The target is a looped-hinge helix DNA binding domain-containing protein of the AbrB family, from Halobacillus.

Target sequence: MKQTQKTIDITRKSDFNMPVKWRRKLQIEDGMRVVFKVENNDIVIKPASNKTLDVMSTVGRKGLIYLPKEIRTYFEQKGLKSFHIDIEEVEKAMILTPLKE

Starting binder sequence: MSLEERRMARRLAERISPIDEELYRDFMEDMGEALESYEEAERRGMTEKDEEYLEEYFRDIYEDYYNDYEEERRRRNQ

The two are predicted to dock like this:
């Protein structure tokens, strides 16, 4: 798993652009649906399966991904705002992990 | 995209090109998308908030690819 230097403050931004190199590695394209799962304090983002209850978003142009309000609200209530963005190539997932302070 | 940002991108592209064709292609595509976003903002009337967003967008791409280039360069030189 490659650890990146990218971070996001979910209180400042409701979206981010997935770089082309990540889109190629994760096989993510414009128009795909992705699901958001919360595992402990991590946000796991992966291509939508046929499971229907997960929070979803549609990947936009230039790899644009909006963080659903449900996800942002949940973490804001916990006081968690800043996350590292990592890639898991085997699972084809992007993982947002809270920054250690 | 500012003149200095364009110069930085060009210099990095020239460094990547001879050592990693795939990285070069991905970098040029990412920068092209960032430039397109810049042009769209200019057409709509560039605000100060747009400028801040686009500057961060450029920097994120540049730093990410610079780090990958440095890692590949060091790997090749060992």
């Amino acid at each position: 798993m490659k650890q990146t230097q990218k971070t996001i403050d979910i209180t400042r931004k409701s979206d981010f652009n997935m770089p082309v190199k990540w889109r190629r590695k994760l096989q993510i394209e414009d128009g795909m649906r992705v699901v958001f799962k919360v595992e402990n304090n991590d946000i796991v983002i992966k291509p939508a399966s046929n499971k229907t209850l997960d929070v979803m978003s549609t990947v936009g142009r230039k790899g644009l991904i909006y963080l659903p309000k449900e996800i942002r609200t949940y973490f804001e209530q916990k006081g968690l705002k800043s996350f590292h963005i990592d890639i898991e190539e085997v699972e084809k997932a992007m993982i947002l992990t809270p920054l250690k302070e | 995209m500012s003149l200095e940002e364009r110069r930085m991108a060009r210099r990095l592209a020239e460094r990547i090109s001879p050592i990693d064709e795939e990285l070069y292609r991905d970098f040029m595509e990412d920068m092209g998308e960032a430039l397109e976003s810049y042009e769209e903002a200019e057409r709509r009337g560039m605000t100060e908030k747009d400028e801040e967003y686009l500057e961060e967008y450029f920097r994120d791409i540049y730093e990410d690819y610079y780090n990958d280039y440095e890692e590949e360069r060091r790997r090749r030189n060992q």

All structures and binding effects described here were computed, and none was measured.

The first step put lysine in place of the binder's Tyr57, a helix 3 residue that rested against Asn17 on a target strand. Against the reference, meaning the best design so far and here the starting one, lysine likely lost on predicted binding. The variant could not be placed reliably on the target. Losing the ring while adding positive charge near the target's Lys62 may have been the cause.

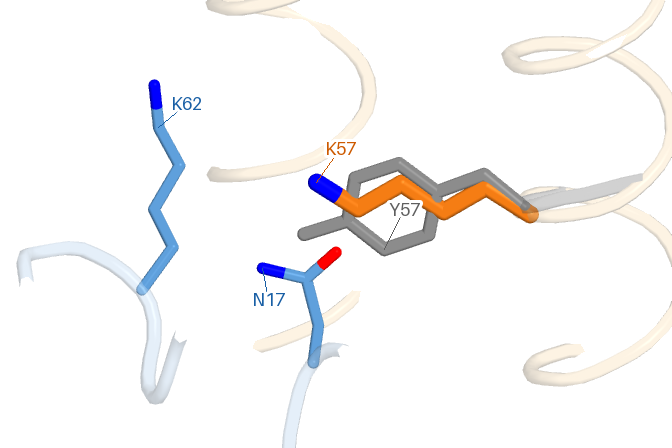
Lysine in place of Tyr57, overlaid on the earlier pose near target Asn17 and Lys62, with the old side chain gray, the new one orange and target residues blue. Only one of the repeated predictions is pictured each time, with dashes for its possible hydrogen bonds; the text counts only contacts that most of the models share.

Step 2 tried aspartate in place of Glu40 on helix 2 and tyrosine in place of Glu56 on helix 3. Glu40 had formed salt bridges with the target's Arg61 and Lys62, and Glu56 with its Arg12 and Lys13. Judged against the reference, the variant's predicted hold was neither firmer nor looser. Asp40 only grazed Lys62, while Tyr56 lay against Lys13 and hydrogen bonded to the target backbone at Thr7. The new contacts perhaps offset the lost charge pairs, and neither edit was kept.

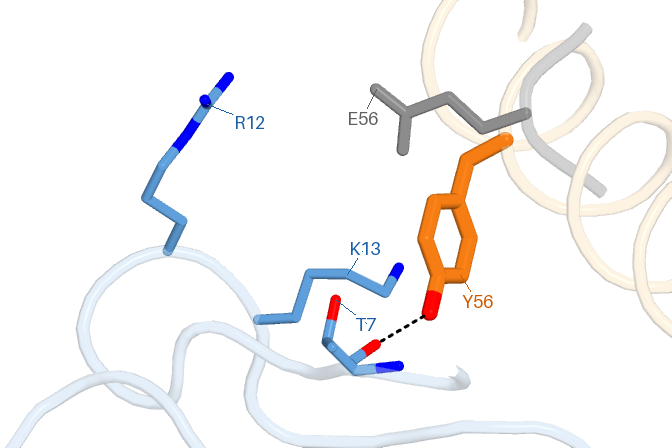
Tyrosine in place of Glu56, with target Thr7, Arg12 and Lys13.

Step 3 put leucine in place of both Tyr53 and Asn67 on helix 3. Tyr53 had hydrogen bonded to the target's Asn17, and Asn67 had just brushed its Gln5. For this variant, the interface was predicted to bind no differently. Leu53 made no lasting contact, while Leu67 settled against Gln5. A small loss and a small gain may have cancelled, and the reference stayed.

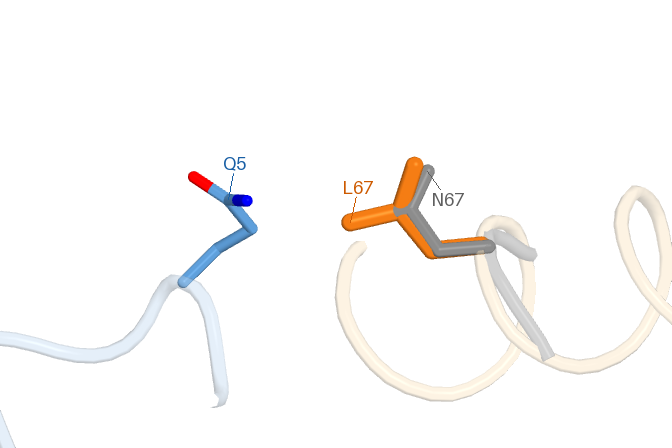
Leucine in place of Asn67, with target Gln5.

Step 4 brought tyrosine in place of Glu33 on helix 2 and glutamate in place of Asp64 on helix 3. Glu33 had paired with the target's Arg23 and touched its Lys62, while Asp64 had paired with its Lys21. Against the reference, the pair likely won on predicted binding, and both edits were carried forward. Tyr33 gave up the salt bridge but covered Val20 and Lys62. Glu64 kept its salt bridge and both touched and hydrogen bonded to Lys21 and Trp22, although the binder's Glu40 lost Arg61. A ring suits nonpolar surface and glutamate reaches farther than aspartate, so either edit could have helped.

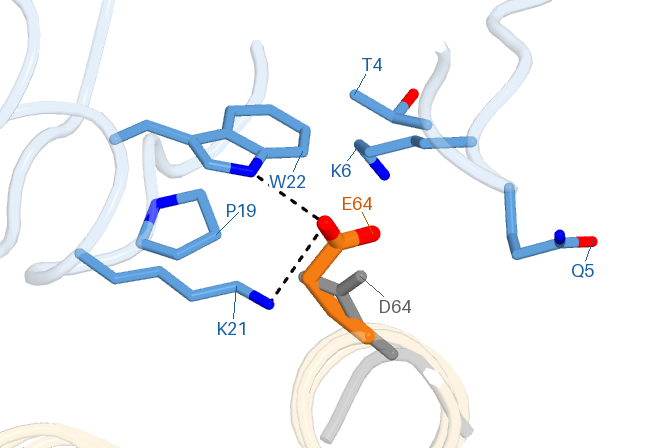
Glutamate in place of Asp64, with target Gln5, Lys21 and Trp22.

Step 5 tried methionine in place of Glu64, the binder residue now engaging the target's Lys21 and Trp22. Judged against the new reference, the methionine variant's predicted hold was looser. No trustworthy arrangement of the complex emerged. Methionine has a similar reach but no carboxylate, which suggests that the polar, charged tip mattered here.

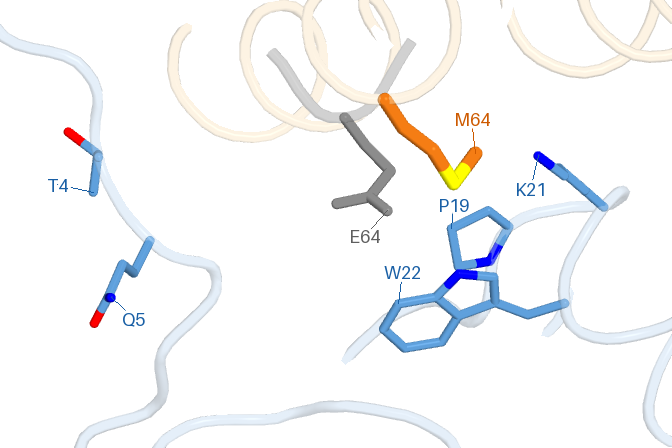
Methionine in place of Glu64, with target Gln5, Lys21 and Trp22.

Step 6 put leucine in place of Glu29 and serine in place of Tyr33. Both helix 2 residues had touched the target's Val20, and Tyr33 also its Lys62. For this variant, the interface was predicted to bind worse. Its position on the target was uncertain. Removing the ring may have uncovered Val20, but the loss of an acid near a basic surface could also have contributed.

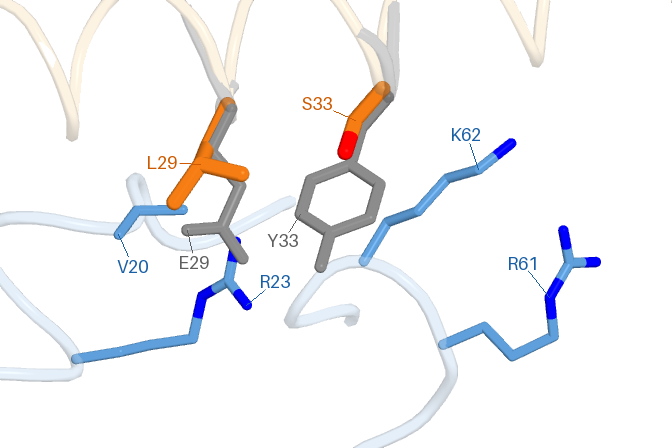
Serine in place of Tyr33 and leucine in place of Glu29, with target Val20, Arg23 and Lys62.

Step 7 introduced tryptophan in place of Tyr57 and glutamate in place of Asn67. The old residues had lain against the target's Asn17 and Gln5, respectively. Against the reference, these edits likely won on predicted binding, and both were kept. Trp57 spanned Asn17 and Lys62, while Glu67 stayed against Gln5. A broad ring can lie favorably along a lysine side chain, which would fit the result of step 1, though the added negative charge may share the credit.

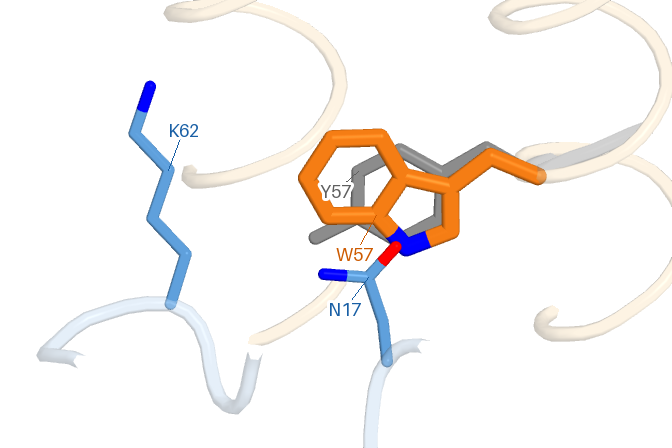
Tryptophan in place of Tyr57, with target Asn17 and Lys62.

Step 8 put arginine in place of Asp68, which formed salt bridges from helix 3 to the target's Lys2 and Lys21. Judged against the reference, the arginine variant's predicted hold was far looser. The complex could not be modelled with confidence. Reversing the charge between these lysines probably turned attraction into repulsion.

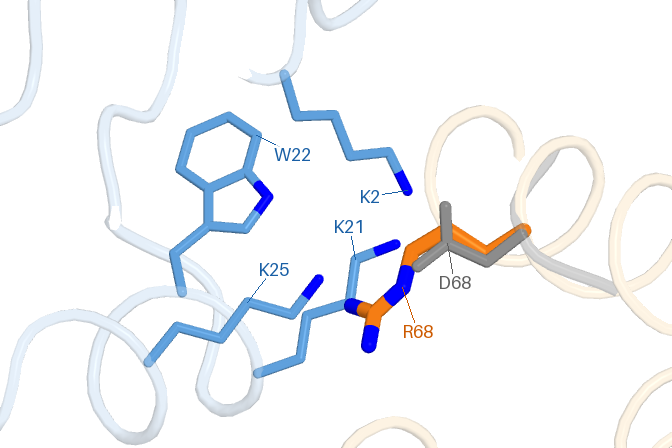
Arginine in place of Asp68, overlaid on the earlier pose near target Lys2, Lys21, Trp22 and Lys25.

Step 9 combined serine in place of Tyr33 with aspartate in place of Glu64. Tyr33 by now touched the target's Val20, Arg61 and Lys62, and Glu64 its Lys21 and Trp22. For this variant, the interface was predicted to bind worse. Ser33 reached only Lys62, Asp64 kept Lys21 but lost Trp22, and the binder's Glu36 lost its salt bridge to Arg61. Both replacements seemed too short to preserve the contacts.

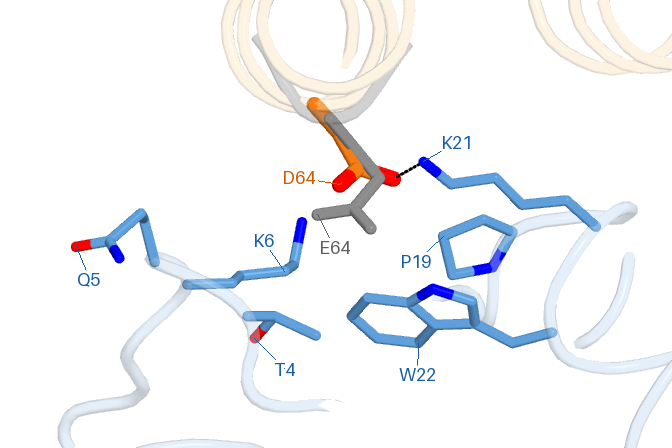
Aspartate in place of Glu64, with target Gln5, Lys21 and Trp22.

Step 10 put glutamate in place of Leu3, a helix 1 residue with no regular target contact. Against the reference, glutamate likely won on predicted binding, and it was carried forward. Glu3 also stayed clear of the target, although the binder's Asp60 now lay against the target's Lys6. The contacts did not really explain the gain. Extra negative charge may have suited the basic target, or the acid may have steadied the start of its helix.

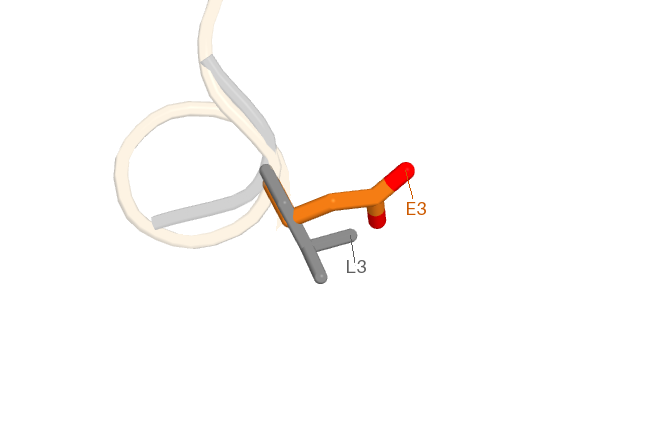
Glutamate in place of Leu3, with no target residue near enough to draw.

Step 11 tried glutamate in place of Tyr33 and aspartate in place of Glu64, restoring the starting residues. Tyr33 had covered the target's Val20, Arg61 and Lys62, while Glu64 had engaged its Lys21 and Trp22. Judged against the reference, the variant's predicted hold was looser. Glu33 regained Arg23 and the binder's Glu40 regained Arg61, but position 33 lost Val20 and Asp64 kept only its salt bridge to Lys21. The recovered charge pairs apparently could not replace the close fit of the larger side chains.

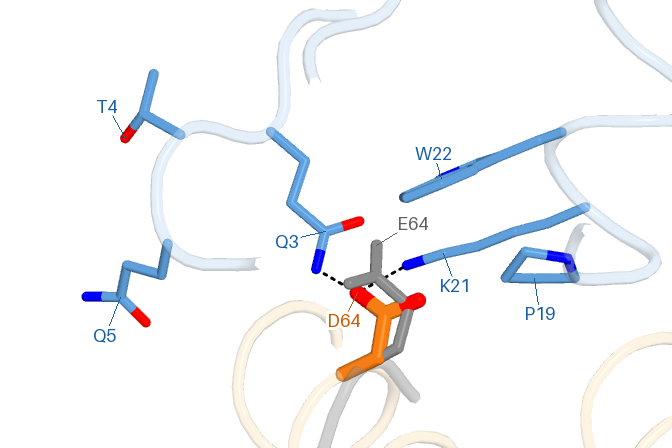
Aspartate in place of Glu64, with target Thr4, Gln5, Lys21 and Trp22.

Step 12 brought tryptophan in place of Tyr65 and histidine in place of Glu67 on helix 3. Tyr65 had leaned on the target's Lys21 and hydrogen bonded to its backbone, while Glu67 had touched Gln5. For this variant, the interface was predicted to bind far worse. His67 gained a hydrogen bond to Gln5, but Trp65 touched Lys21 without the backbone bond. Elsewhere the binder's Asp26 lost Lys21, Tyr33 lost Val20 and Glu64 lost its hydrogen bond to Trp22. The bulkier ring may have disturbed the fit, though it was not tested alone.

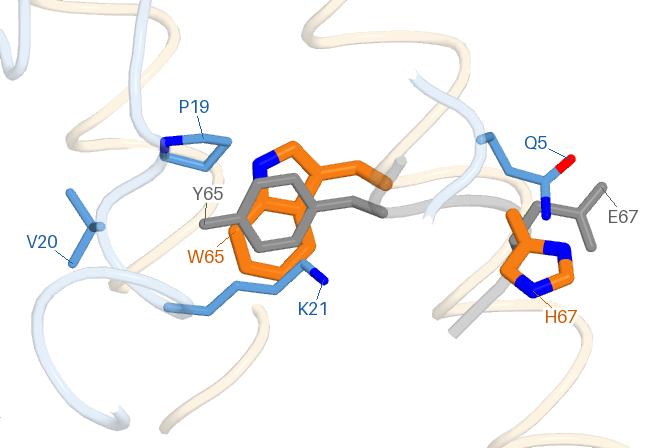
Tryptophan in place of Tyr65 and histidine in place of Glu67, with target Gln5, Val20 and Lys21.

Step 13 put tryptophan in place of Glu56 and glutamate in place of Asp60. These helix 3 acids had paired with the target's Arg12 and Lys6, respectively. Against the reference, the edits likely lost on predicted binding, and by a wide margin. No dependable binding arrangement was found. Since a variant with tyrosine at 56 had tied earlier, losing that acid seemed an incomplete explanation, and crowding by tryptophan or the longer Glu60 was possible.

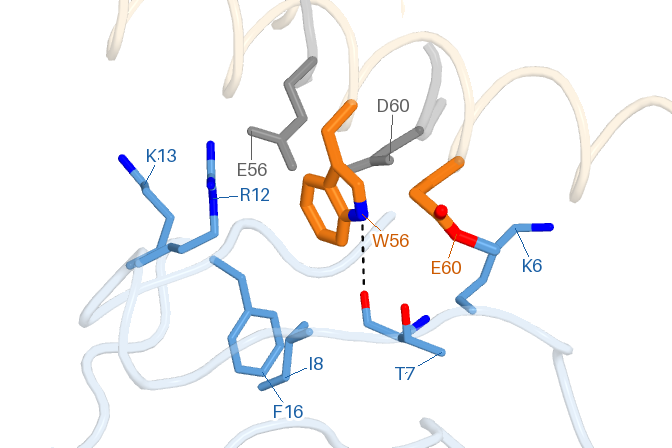
Glutamate in place of Asp60 and tryptophan in place of Glu56, with target Lys6, Arg12 and Lys13.

Step 14 tried leucine in place of Glu36 and lysine in place of Ser37 on helix 2. Glu36 had paired with the target's Arg61 and touched its Lys62, to which Ser37 hydrogen bonded. Judged against the reference, the variant's predicted hold was far looser. Where it would sit remained unclear. Removing an acid and adding a base beside this positively charged loop probably made the surfaces a poor match.

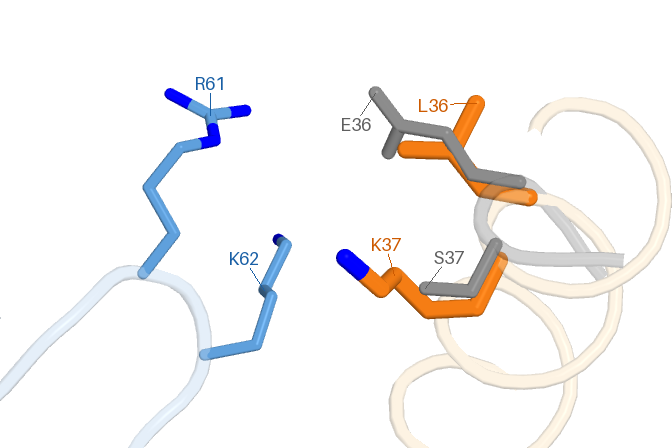
Leucine in place of Glu36 and lysine in place of Ser37, with target Arg61 and Lys62.

Step 15 introduced histidine in place of Glu56 and leucine in place of Glu64. The first had paired with the target's Arg12, and the second had bonded to its Lys21 and Trp22. For this variant, the interface was predicted to bind worse. His56 only skimmed Arg12, and Leu64 nestled against Pro19, Lys21 and Trp22 without polar bonds. The binder's Tyr53 gained Lys13, but Glu67 lost Gln5 and Asp68 lost Lys2. As with methionine, nonpolar bulk at 64 seemed a poor substitute, although the histidine could also have cost something.

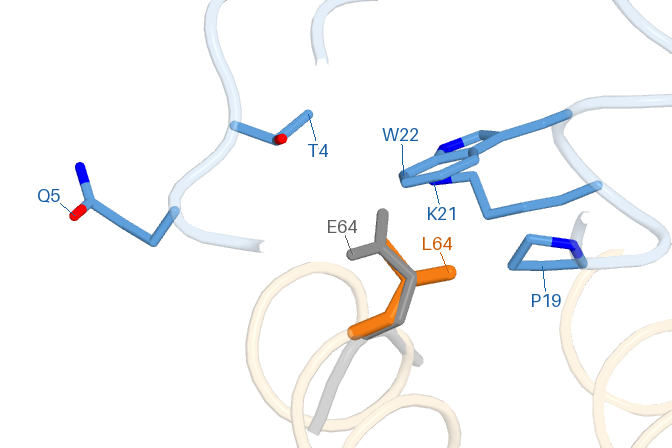
Leucine in place of Glu64, with target Pro19, Lys21 and Trp22.

Step 16 put glutamine in place of Glu22 and methionine in place of Glu36. These helix 2 acids had formed salt bridges with the target's Arg24 and Arg61, respectively. Against the reference, the pair likely lost heavily on predicted binding. The variant had no convincing placement. Neutralizing both ends of the helix's acidic face probably removed attraction to the arginines, with each edit's share unknown.

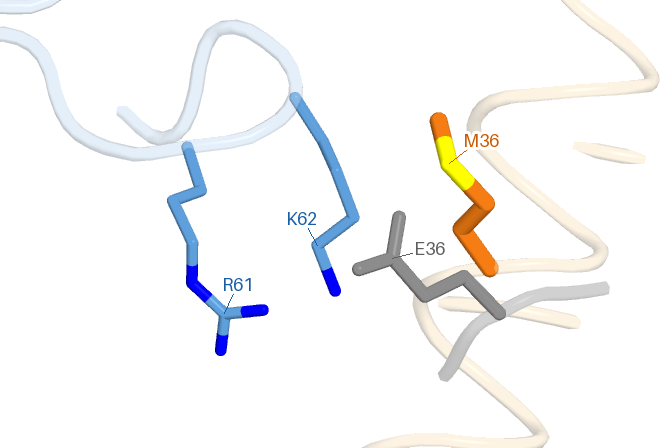
Methionine in place of Glu36, with target Arg61 and Lys62.

Step 17 brought asparagine in place of Glu63 and alanine in place of Glu67 on helix 3. Glu63 had made no persistent contact, and Glu67 had touched the target's Gln5. Judged against the reference, the variant's predicted hold was firmer, and both edits were kept. Asn63 brushed Gln5 and Ala67 rested against it. The binder's Glu64 gave up its salt bridge to Lys21 and its hydrogen bond to Trp22, but now touched Gln5 and hydrogen bonded to the backbone of Lys6. Smaller neighbors may have let it approach that target strand.

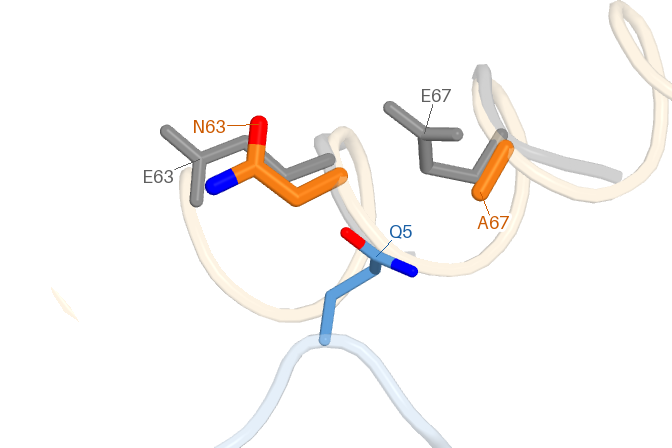
Alanine in place of Glu67 and asparagine in place of Glu63, with target Gln5.

Step 18 tried aspartate in place of Arg25 and alanine in place of Asp26 on helix 2. Arg25 had no stable contact, while Asp26 touched the target's Val20 and Lys21 and paired with its Arg24. For this variant, the interface was predicted to bind worse. Ala26 still touched Val20 and Lys21, but Asp25 scarcely reached Arg24. The binder's Glu29 picked up that arginine as Glu22 lost it, and Asp60 loosened its contact with Lys6. Moving the acid by one residue probably turned it away from its partner.

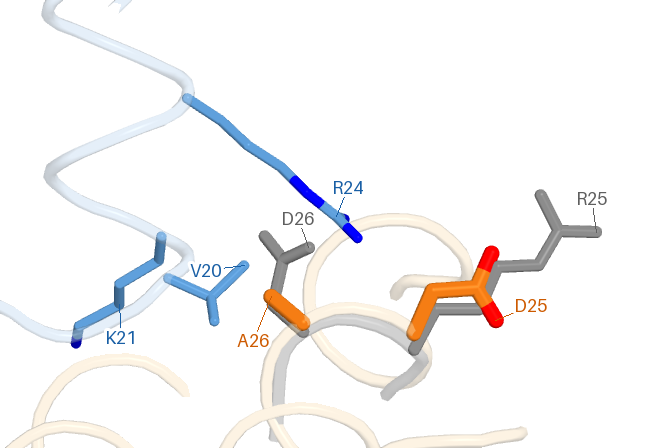
Alanine in place of Asp26 and aspartate in place of Arg25, with target Val20, Lys21 and Arg24.

Step 19 put tyrosine in place of Asp26 and alanine in place of Ser37. Asp26 had paired with the target's Arg24, and Ser37 had hydrogen bonded to its Lys62. Against the reference, the edits likely lost on predicted binding. Tyr26 lay across Val20, Lys21 and Arg24, while Ala37 merely touched Lys62. The binder's Glu29 again took Arg24 as Glu22 lost it, and Glu64 regained its salt bridge to Lys21. Together with the previous step, this suggested a preference for an acid at 26, though the lost serine bond may also have counted.

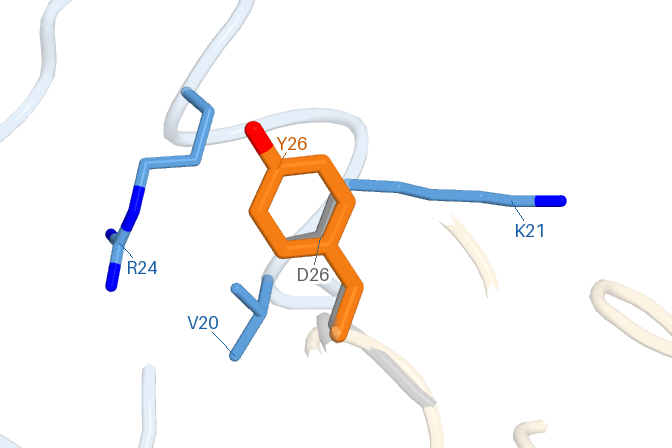
Tyrosine in place of Asp26, with target Val20, Lys21 and Arg24.

The best design overall came from step 17 and differed from the start by Glu3, Tyr33, Trp57, Asn63, Glu64 and Ala67. Its interface was modelled with confidence, and it was predicted to bind far better than the starting design.

Final binder sequence: MSEEERRMARRLAERISPIDEELYRDFMEDMGYALESYEEAERRGMTEKDEEYLEEWFRDIYNEYYADYEEERRRRNQ

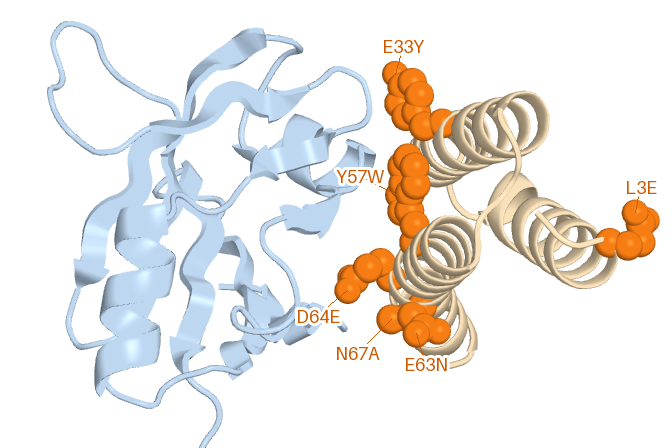
The whole final complex, with the target pale blue, the binder pale orange and the side chains that differ from the start shown as orange spheres.

The predictions favored an acidic binder face with a few well-placed aromatic rings. On helix 2, that meant acids at 22 and 26 for the target's Arg24, at 36 for its Arg61, and at 30, which was never edited, for its Arg23. Tyrosine at 33 covered the target's Val20 and the Arg61–Lys62 loop, with a small hydrogen-bonding residue at 37 beside Lys62.

On helix 3, the predictions favored tryptophan at 57 between the target's Asn17 and Lys62, aspartate at 60 for its Lys6, and tyrosine at 65 for the backbone of its Lys21. Position 64 appeared to need glutamate's length and polar tip, and 68 an acid for Lys2 and Lys21. Smaller neutral residues suited 63 and 67 near Gln5, while 40, 53 and 56 tolerated some change. Many of these preferences rested on paired edits and were correspondingly less certain. The predictions argued against positive charge facing the target's lysines, nonpolar replacements for the acids at 36 and 64, a small residue at 33 and extra bulk at 65.